Interviewer: The target is an anti-sigma factor antagonist from Bacteroidaceae: MNVAIIQNGEETVAKVDGRLDTLSATELGDSLSAYTCTPQINLVLDCSGLEYISSAGLRILLMLHKSIVSKKGKFILRHLNPEVKSVFDMTGFSQILTLE

The starting nanobody, numbered sequentially, is: QVQLVESGGGPVEAGGSLRLSCAASGRTSSIKSMAWFRQAPGKEREFLSVLNWKDGSVSIADSVKGRFTMSRDPAKITVYLQMNGLKPEDTAVYYCAASIYNARGIVGMEELYDDWGQGTQVTVSS

This is the structural model for those sequences.
Amino acid sequence: MNVAIIQNGEETVAKVDGRLDTLSATELGDSLSAYTCTPQINLVLDCSGLEYISSAGLRILLMLHKSIVSKKGKFILRHLNPEVKSVFDMTGFSQILTLE
Amino acid sequence: QVQLVESGGGPVEAGGSLRLSCAASGRTSSIKSMAWFRQAPGKEREFLSVLNWKDGSVSIADSVKGRFTMSRDPAKITVYLQMNGLKPEDTAVYYCAASIYNARGIVGMEELYDDWGQGTQVTVSS
Repeated sequence: MNVAIIQNGEETVAKVDGRLDTLSATELGDSLSAYTCTPQINLVLDCSGLEYISSAGLRILLMLHKSIVSKKGKFILRHLNPEVKSVFDMTGFSQILTLE
Repeated sequence: QVQLVESGGGPVEAGGSLRLSCAASGRTSSIKSMAWFRQAPGKEREFLSVLNWKDGSVSIADSVKGRFTMSRDPAKITVYLQMNGLKPEDTAVYYCAASIYNARGIVGMEELYDDWGQGTQVTVSS
């Protein structure tokens, strides 16, 4: 999995490519740790290159969400493809996370 | 904040039955699901069952399906775990947990549950 981070005005945009599975979930968490510790962060996950997500991937997204929200930040996922979006719908994560 | 108190644990002979209770208090209006987990000494915490508060539906882990059932008291914010045919390997601390999320399909994810009870010990003798 590749993660590229860009400041876009008030948004910190993390573009993710590939598969979010057991190994890459840890890598994603590590890559974003500085931003999840930042109070009131506006973090956007650009998922246009995200091809697959496992339960471990959903777990890390939930933990990022909780960390960011606890510090009064925003965590937003954008551009999920239909196959990945259906995983969020079937698991109920579309009601937990902010998907745009 | 939700406070969860488990009760009903204790010693029981193999083949016996126990009924655990978990009473919720505090900000209970936010609860969307309640679950049972257990943890045997030296093992990871194991998901057992979850109840969706809105519709009362229950999911039970395959390892205890047919022996354990979960229910609620519709008049109270209380859930139960009925355990039948108990075996020595069921010896564990049993935990109640509550979530403000209704994430069906990923029932054993501990990170969904923000409020946990202190646990009640179940000891099954051979």

Designer: All structures and binding effects here are computational predictions, not experimental measurements.

Interviewer: What does Arg104Lys do in the binder's CDR3 loop?

Designer: Predicted binding is essentially unchanged. Arginine grazes the target's Thr91, while lysine, also positive, brushes Met90, Thr91 and Gly92. The starting design remains the current lead.

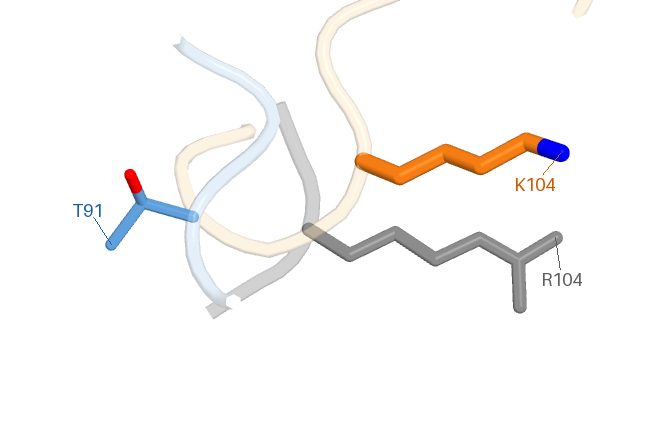
Arg104Lys beside target Thr91, with the old side chain gray, the new one orange and target residues blue. Here and below, any dashes link polar atoms that lie close in one sampled model; the description keeps to bonds found in a majority of the models.

Interviewer: And Leu112Tyr with Asp114Tyr, also in CDR3?

Designer: That design is predicted to bind far more weakly, with no reliable placement on the target. Leu112 ordinarily rests against target Leu62, and Asp114 forms a salt bridge with target Lys66. Tyrosines add bulk and remove that charge pairing, and either could matter.

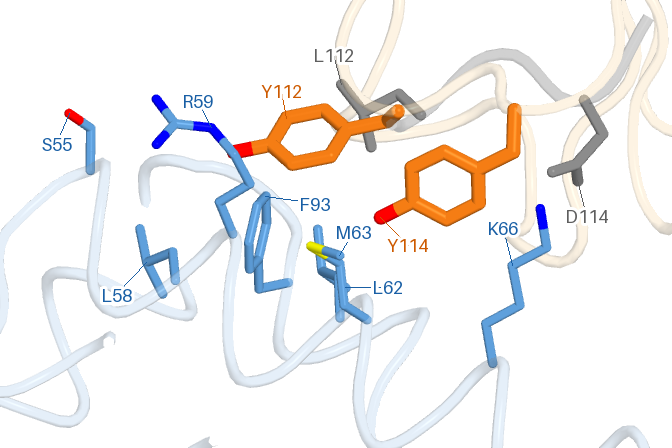
Leu112Tyr and Asp114Tyr near target Leu62 and Lys66.

Interviewer: How about Arg104Phe, Ile106Leu, Met109Phe and Asp114Gln?

Designer: Together they are computed to be strongly unfavorable, leaving the binding geometry uncertain. The lead's flexible Met109 nestles against target Leu58, Arg59 and Phe93, where a rigid ring may fit poorly. Glutamine also cannot keep the Lys66 salt bridge.

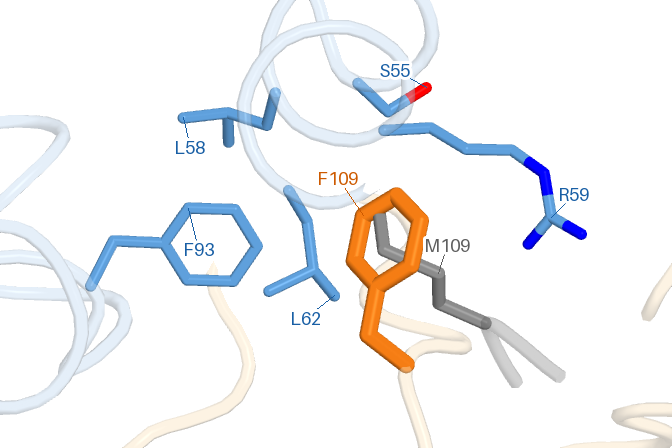
Met109Phe near target Leu58, Arg59 and Phe93.

Interviewer: What about Tyr101Phe, Ala103Val, Ile106Leu and Asp114Ser?

Designer: Much weaker binding is predicted, without a dependable pose. In the lead, Tyr101 contacts target Ile96, and Ile106 meets Ser55 and Thr91. All three designs replacing Asp114 fare badly, suggesting its charge matters, though none isolates it.

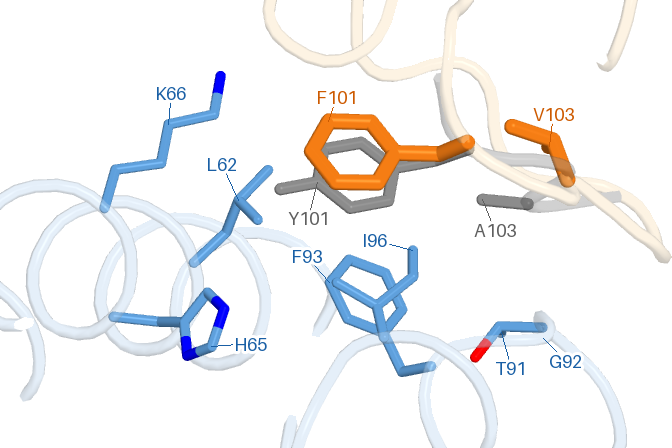
Tyr101Phe and Ala103Val near target Leu62, Thr91 and Ile96.

Interviewer: And Ile100Pro, Ala103Val, Arg104Lys and Ile106Glu?

Designer: This design is predicted to bind more tightly and becomes the current lead. Lys104 settles against target Gly92, the binder's Tyr101 gains Leu62 and Lys66, and its Val107 reaches Thr91. Pro100, Val103 and Glu106 make no lasting contact. The loop may be rearranging, but no single mutation can take credit.

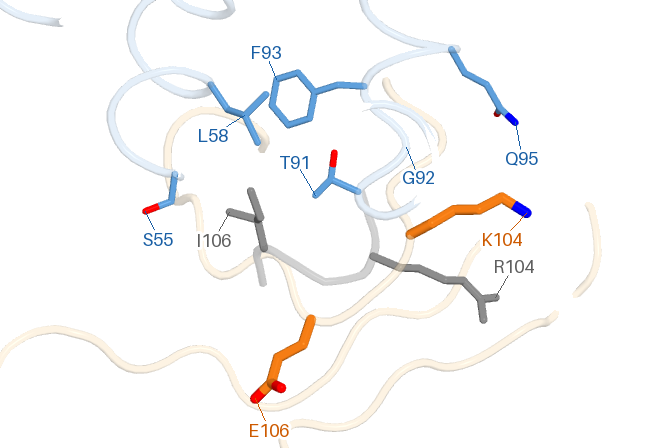
Arg104Lys and Ile106Glu near target Ser55, Thr91 and Gly92.

Interviewer: What follows from Val107Gly in that loop?

Designer: It is computed to be favorable and is carried forward. Position 107 gives up target Thr91, and Tyr101 loses Lys66. In exchange, the binder's Gly105 makes a backbone-to-backbone hydrogen bond with Thr91, while Glu106 lies against Thr91 and hydrogen-bonds to target Ser55. Glycine's flexibility plausibly lets its neighbors settle in.

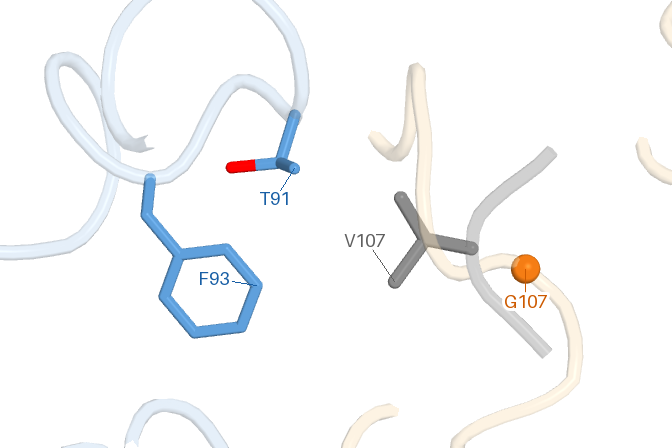
Val107Gly near target Thr91 and Phe93.

Interviewer: How do Lys104Gln and Glu111Trp compare with that lead?

Designer: They are predicted to bind far more weakly, with no convincing pose. Lys104 sits against target Gly92. Glu111 contacts target Arg59 and Met63, forms a salt bridge with Arg59 and has a backbone hydrogen bond to Lys66. Tryptophan cannot supply that charge, one possible cause.

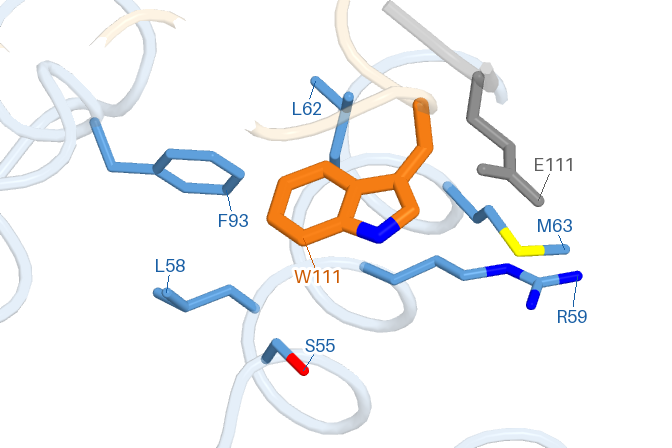
Glu111Trp near target Arg59 and Met63.

Interviewer: And Glu106Asn alone?

Designer: The mutation is computed to be highly unfavorable. Asparagine still lies against target Thr91 and Phe93, but hydrogen-bonds to Thr91's backbone instead of Ser55, and the binder's Gly105 loses its bond to Thr91. The shorter side chain may be unable to reach Ser55.

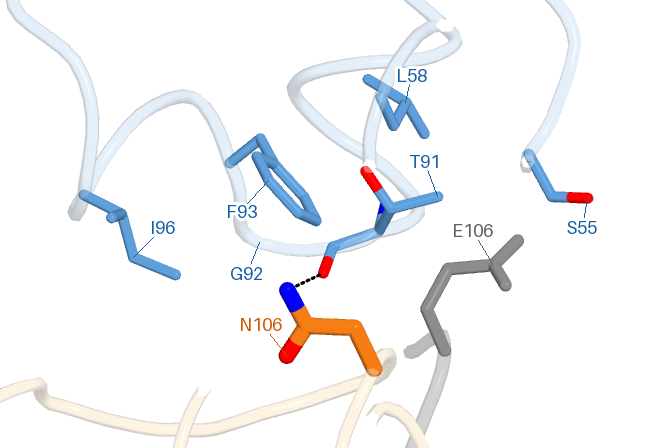
Glu106Asn near target Ser55, Thr91 and Phe93.

Interviewer: What about Glu106Leu with Glu111Phe?

Designer: The pair is predicted to bind much more weakly, and its placement is unresolved. These hydrophobic side chains can provide neither the hydrogen bond to target Ser55 nor the salt bridge to Arg59.

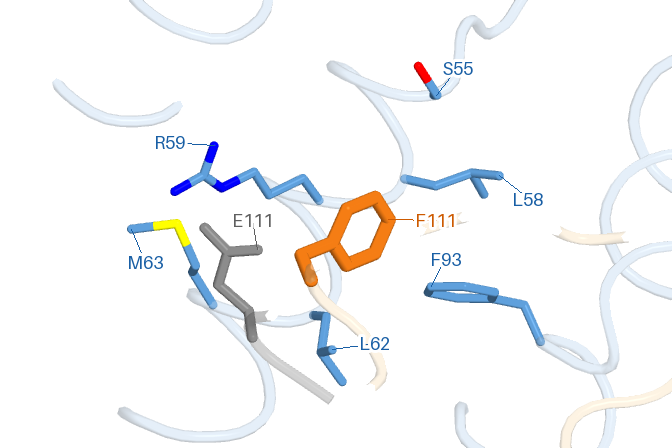
Glu111Phe near target Arg59 and Met63.

Interviewer: And Gly105Asn with Met109Ser?

Designer: Strongly unfavorable, as computed, with no trustworthy pose. Serine is probably too small and polar to cover target Leu58 and Phe93 as methionine does. Asparagine might also disturb the backbone bond to Thr91.

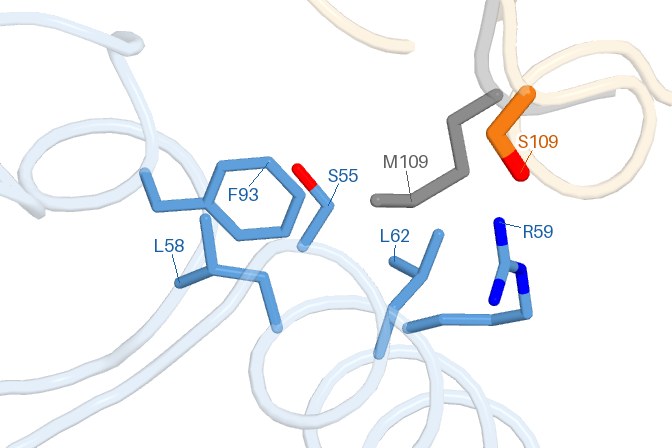
Met109Ser laid onto the earlier design's pose, near target Leu58, Arg59 and Phe93.

Interviewer: How do Tyr101Phe and Glu111Ile fare?

Designer: Far weaker binding is predicted, and the geometry is unclear. Phenylalanine keeps the ring that meets target Leu62 and Ile96 in the lead, while isoleucine removes the charge facing Arg59. I suspect the lost charge, but the tyrosine hydroxyl could matter too.

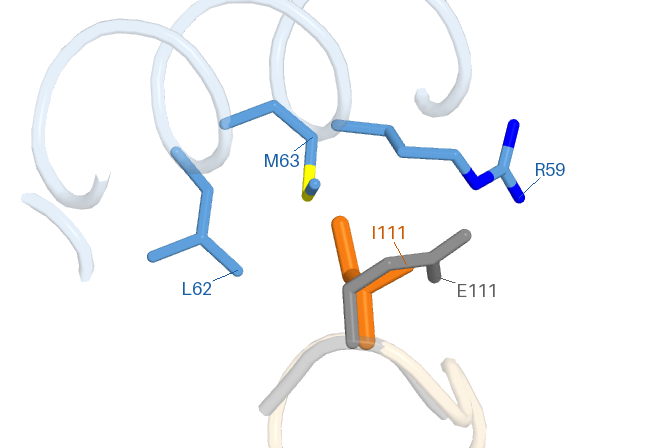
Glu111Ile laid onto the earlier design's pose, near target Arg59 and Met63.

Interviewer: What does Leu112Ile do by itself?

Designer: It is computed to be very unfavorable, with no reliable pose. Isoleucine is similarly sized and hydrophobic but branches closer to the backbone, so the fit against target Leu62 may depend on shape.

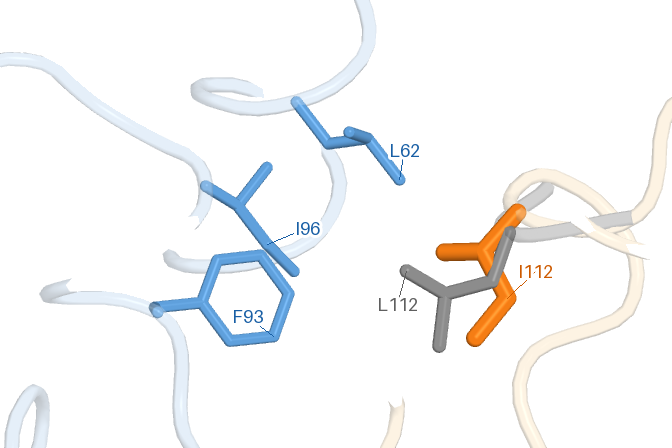
Leu112Ile laid onto the earlier design's pose, near target Leu62.

Interviewer: And Tyr101Arg, Gly105Ala, Glu111Tyr and Leu112Phe together?

Designer: That design is predicted to bind far more weakly and cannot be placed with confidence. It alters both hydrophobic contacts with target Leu62, the glycine bonded to Thr91 and the charge paired with Arg59, so the causes are inseparable.

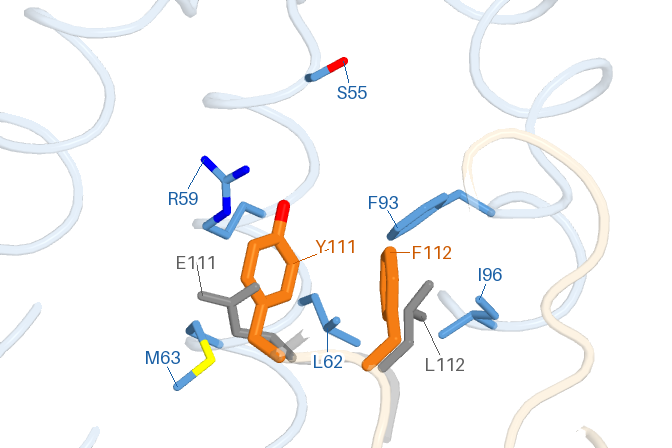
Glu111Tyr and Leu112Phe laid onto the earlier design's pose, near target Arg59 and Leu62.

Interviewer: What about Val103Thr in CDR3?

Designer: Weaker binding is predicted. Valine has no persistent target contact, whereas threonine skims Thr91, Phe93 and Ile96, but the binder's Gly105 loses its bond to Thr91. A hydroxyl near that largely hydrophobic patch may shift the loop.

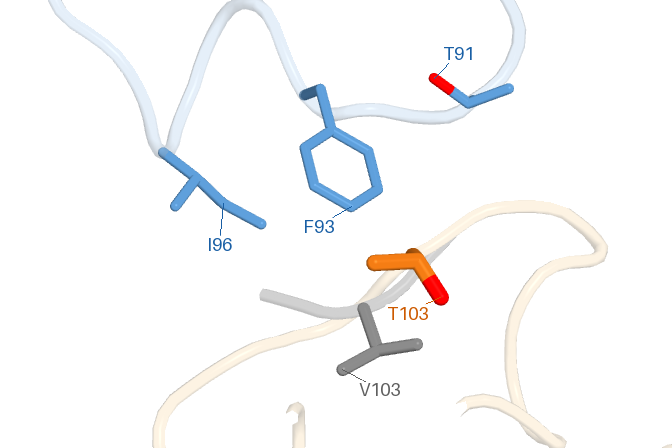
Val103Thr near target Thr91, Phe93 and Ile96.

Interviewer: And Asn52Arg with Lys54Ser, in the binder's CDR2?

Designer: The pair is computed to be favorable, giving a new current lead. Neither position holds a target contact before or after. The binder's Glu106 now also nestles against target Ser55, but the contacts do not explain how CDR2 brings that about.

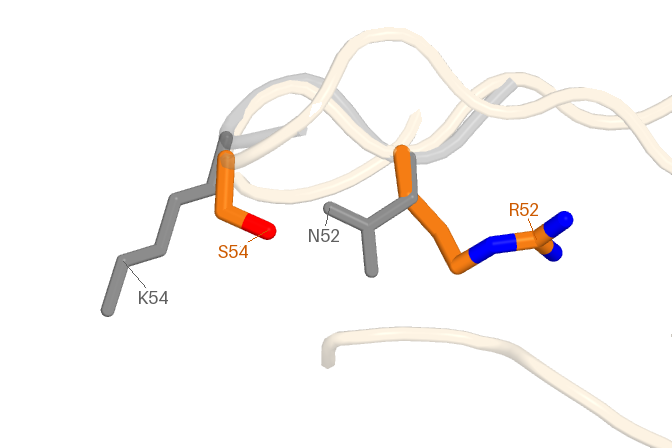
Asn52Arg and Lys54Ser, with no target residue close enough to draw.

Interviewer: What happens with Gly105Arg in CDR3?

Designer: It is predicted to bind much more weakly. The backbone bond to target Thr91 gives way to glancing contacts with Met90 and Thr91. The binder's Lys104 gains Thr91, but Glu106 loses Phe93. The loop may need glycine's small size or backbone freedom here.

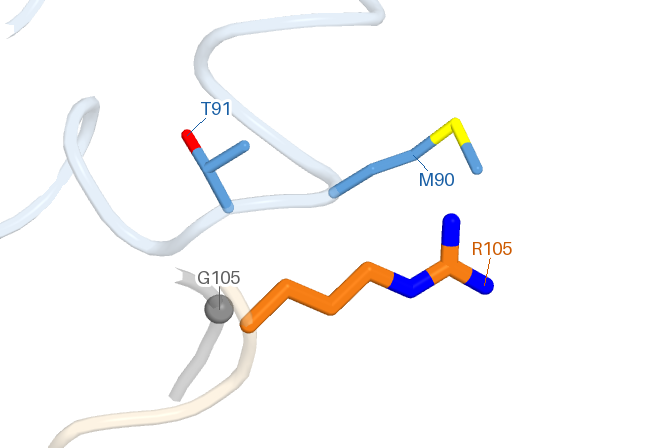
Gly105Arg near target Met90 and Thr91.

Interviewer: And Tyr101Asp with Gly105Asn?

Designer: They are computed to be strongly unfavorable, yielding no credible pose. Aspartate puts a charge where a ring met the target's hydrophobic Leu62 and Ile96, and the glycine bonded to Thr91 is replaced too.

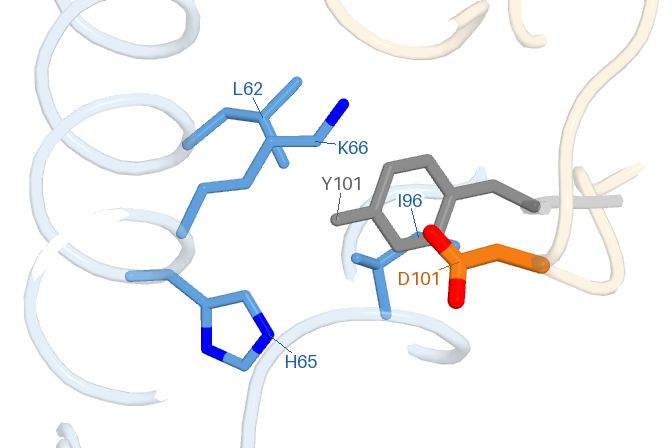
Tyr101Asp near target Leu62 and Ile96.

Interviewer: How about Leu112Gln?

Designer: Much weaker binding is predicted, with the pose unsettled. A polar amide replaces the hydrocarbon against target Leu62. Taken with the isoleucine result, this suggests that both hydrophobicity and leucine's shape count.

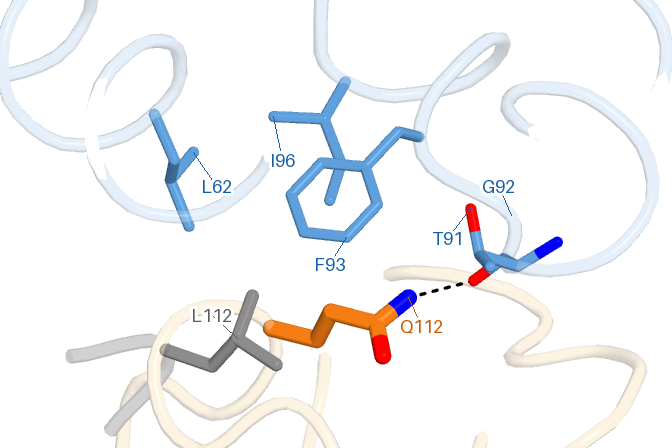
Leu112Gln near target Leu62 and Phe93.

Interviewer: Which design is best overall?

Designer: The one carrying Asn52Arg, Lys54Ser, Ile100Pro, Ala103Val, Arg104Lys, Ile106Glu and Val107Gly. It is predicted to bind far more tightly than the start, though its modelled interface is only moderately certain: QVQLVESGGGPVEAGGSLRLSCAASGRTSSIKSMAWFRQAPGKEREFLSVLRWSDGSVSIADSVKGRFTMSRDPAKITVYLQMNGLKPEDTAVYYCAASPYNVKGEGGMEELYDDWGQGTQVTVSS

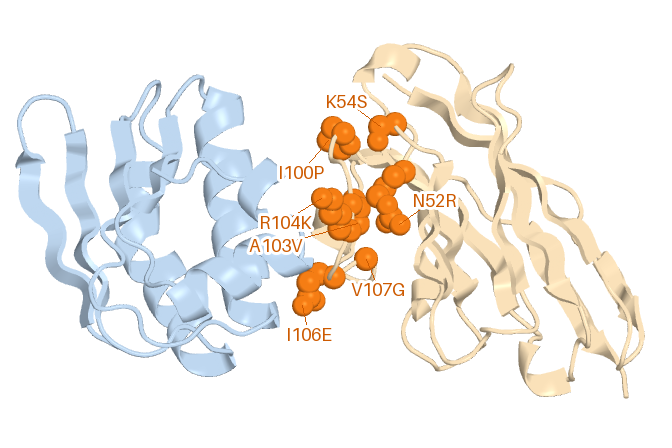
The whole final complex, with the target pale blue, the binder pale orange and side chains differing from the start as orange spheres.

Interviewer: What does this target want from a binder?

Designer: The predictions favor a CDR3 that covers a hydrophobic, mostly helical face and pairs with its positive charges. The binder's Tyr101 and Leu112 meet target Leu62, Tyr101 also reaches Ile96, and Met109 covers Leu58 and Phe93. Acidic Glu111 and Asp114 pair with target Arg59 and Lys66. Of these five binder positions, only 112 is changed on its own, so the others are less certain.

Around target Thr91, the predictions favor glycine at binder positions 105 and 107, with Glu106 reaching target Ser55 and Lys104 beside Gly92. They disfavor a bulky residue at 105, a shorter amide at 106, threonine at 103, even a conservative swap at 112, and combinations that remove either salt bridge.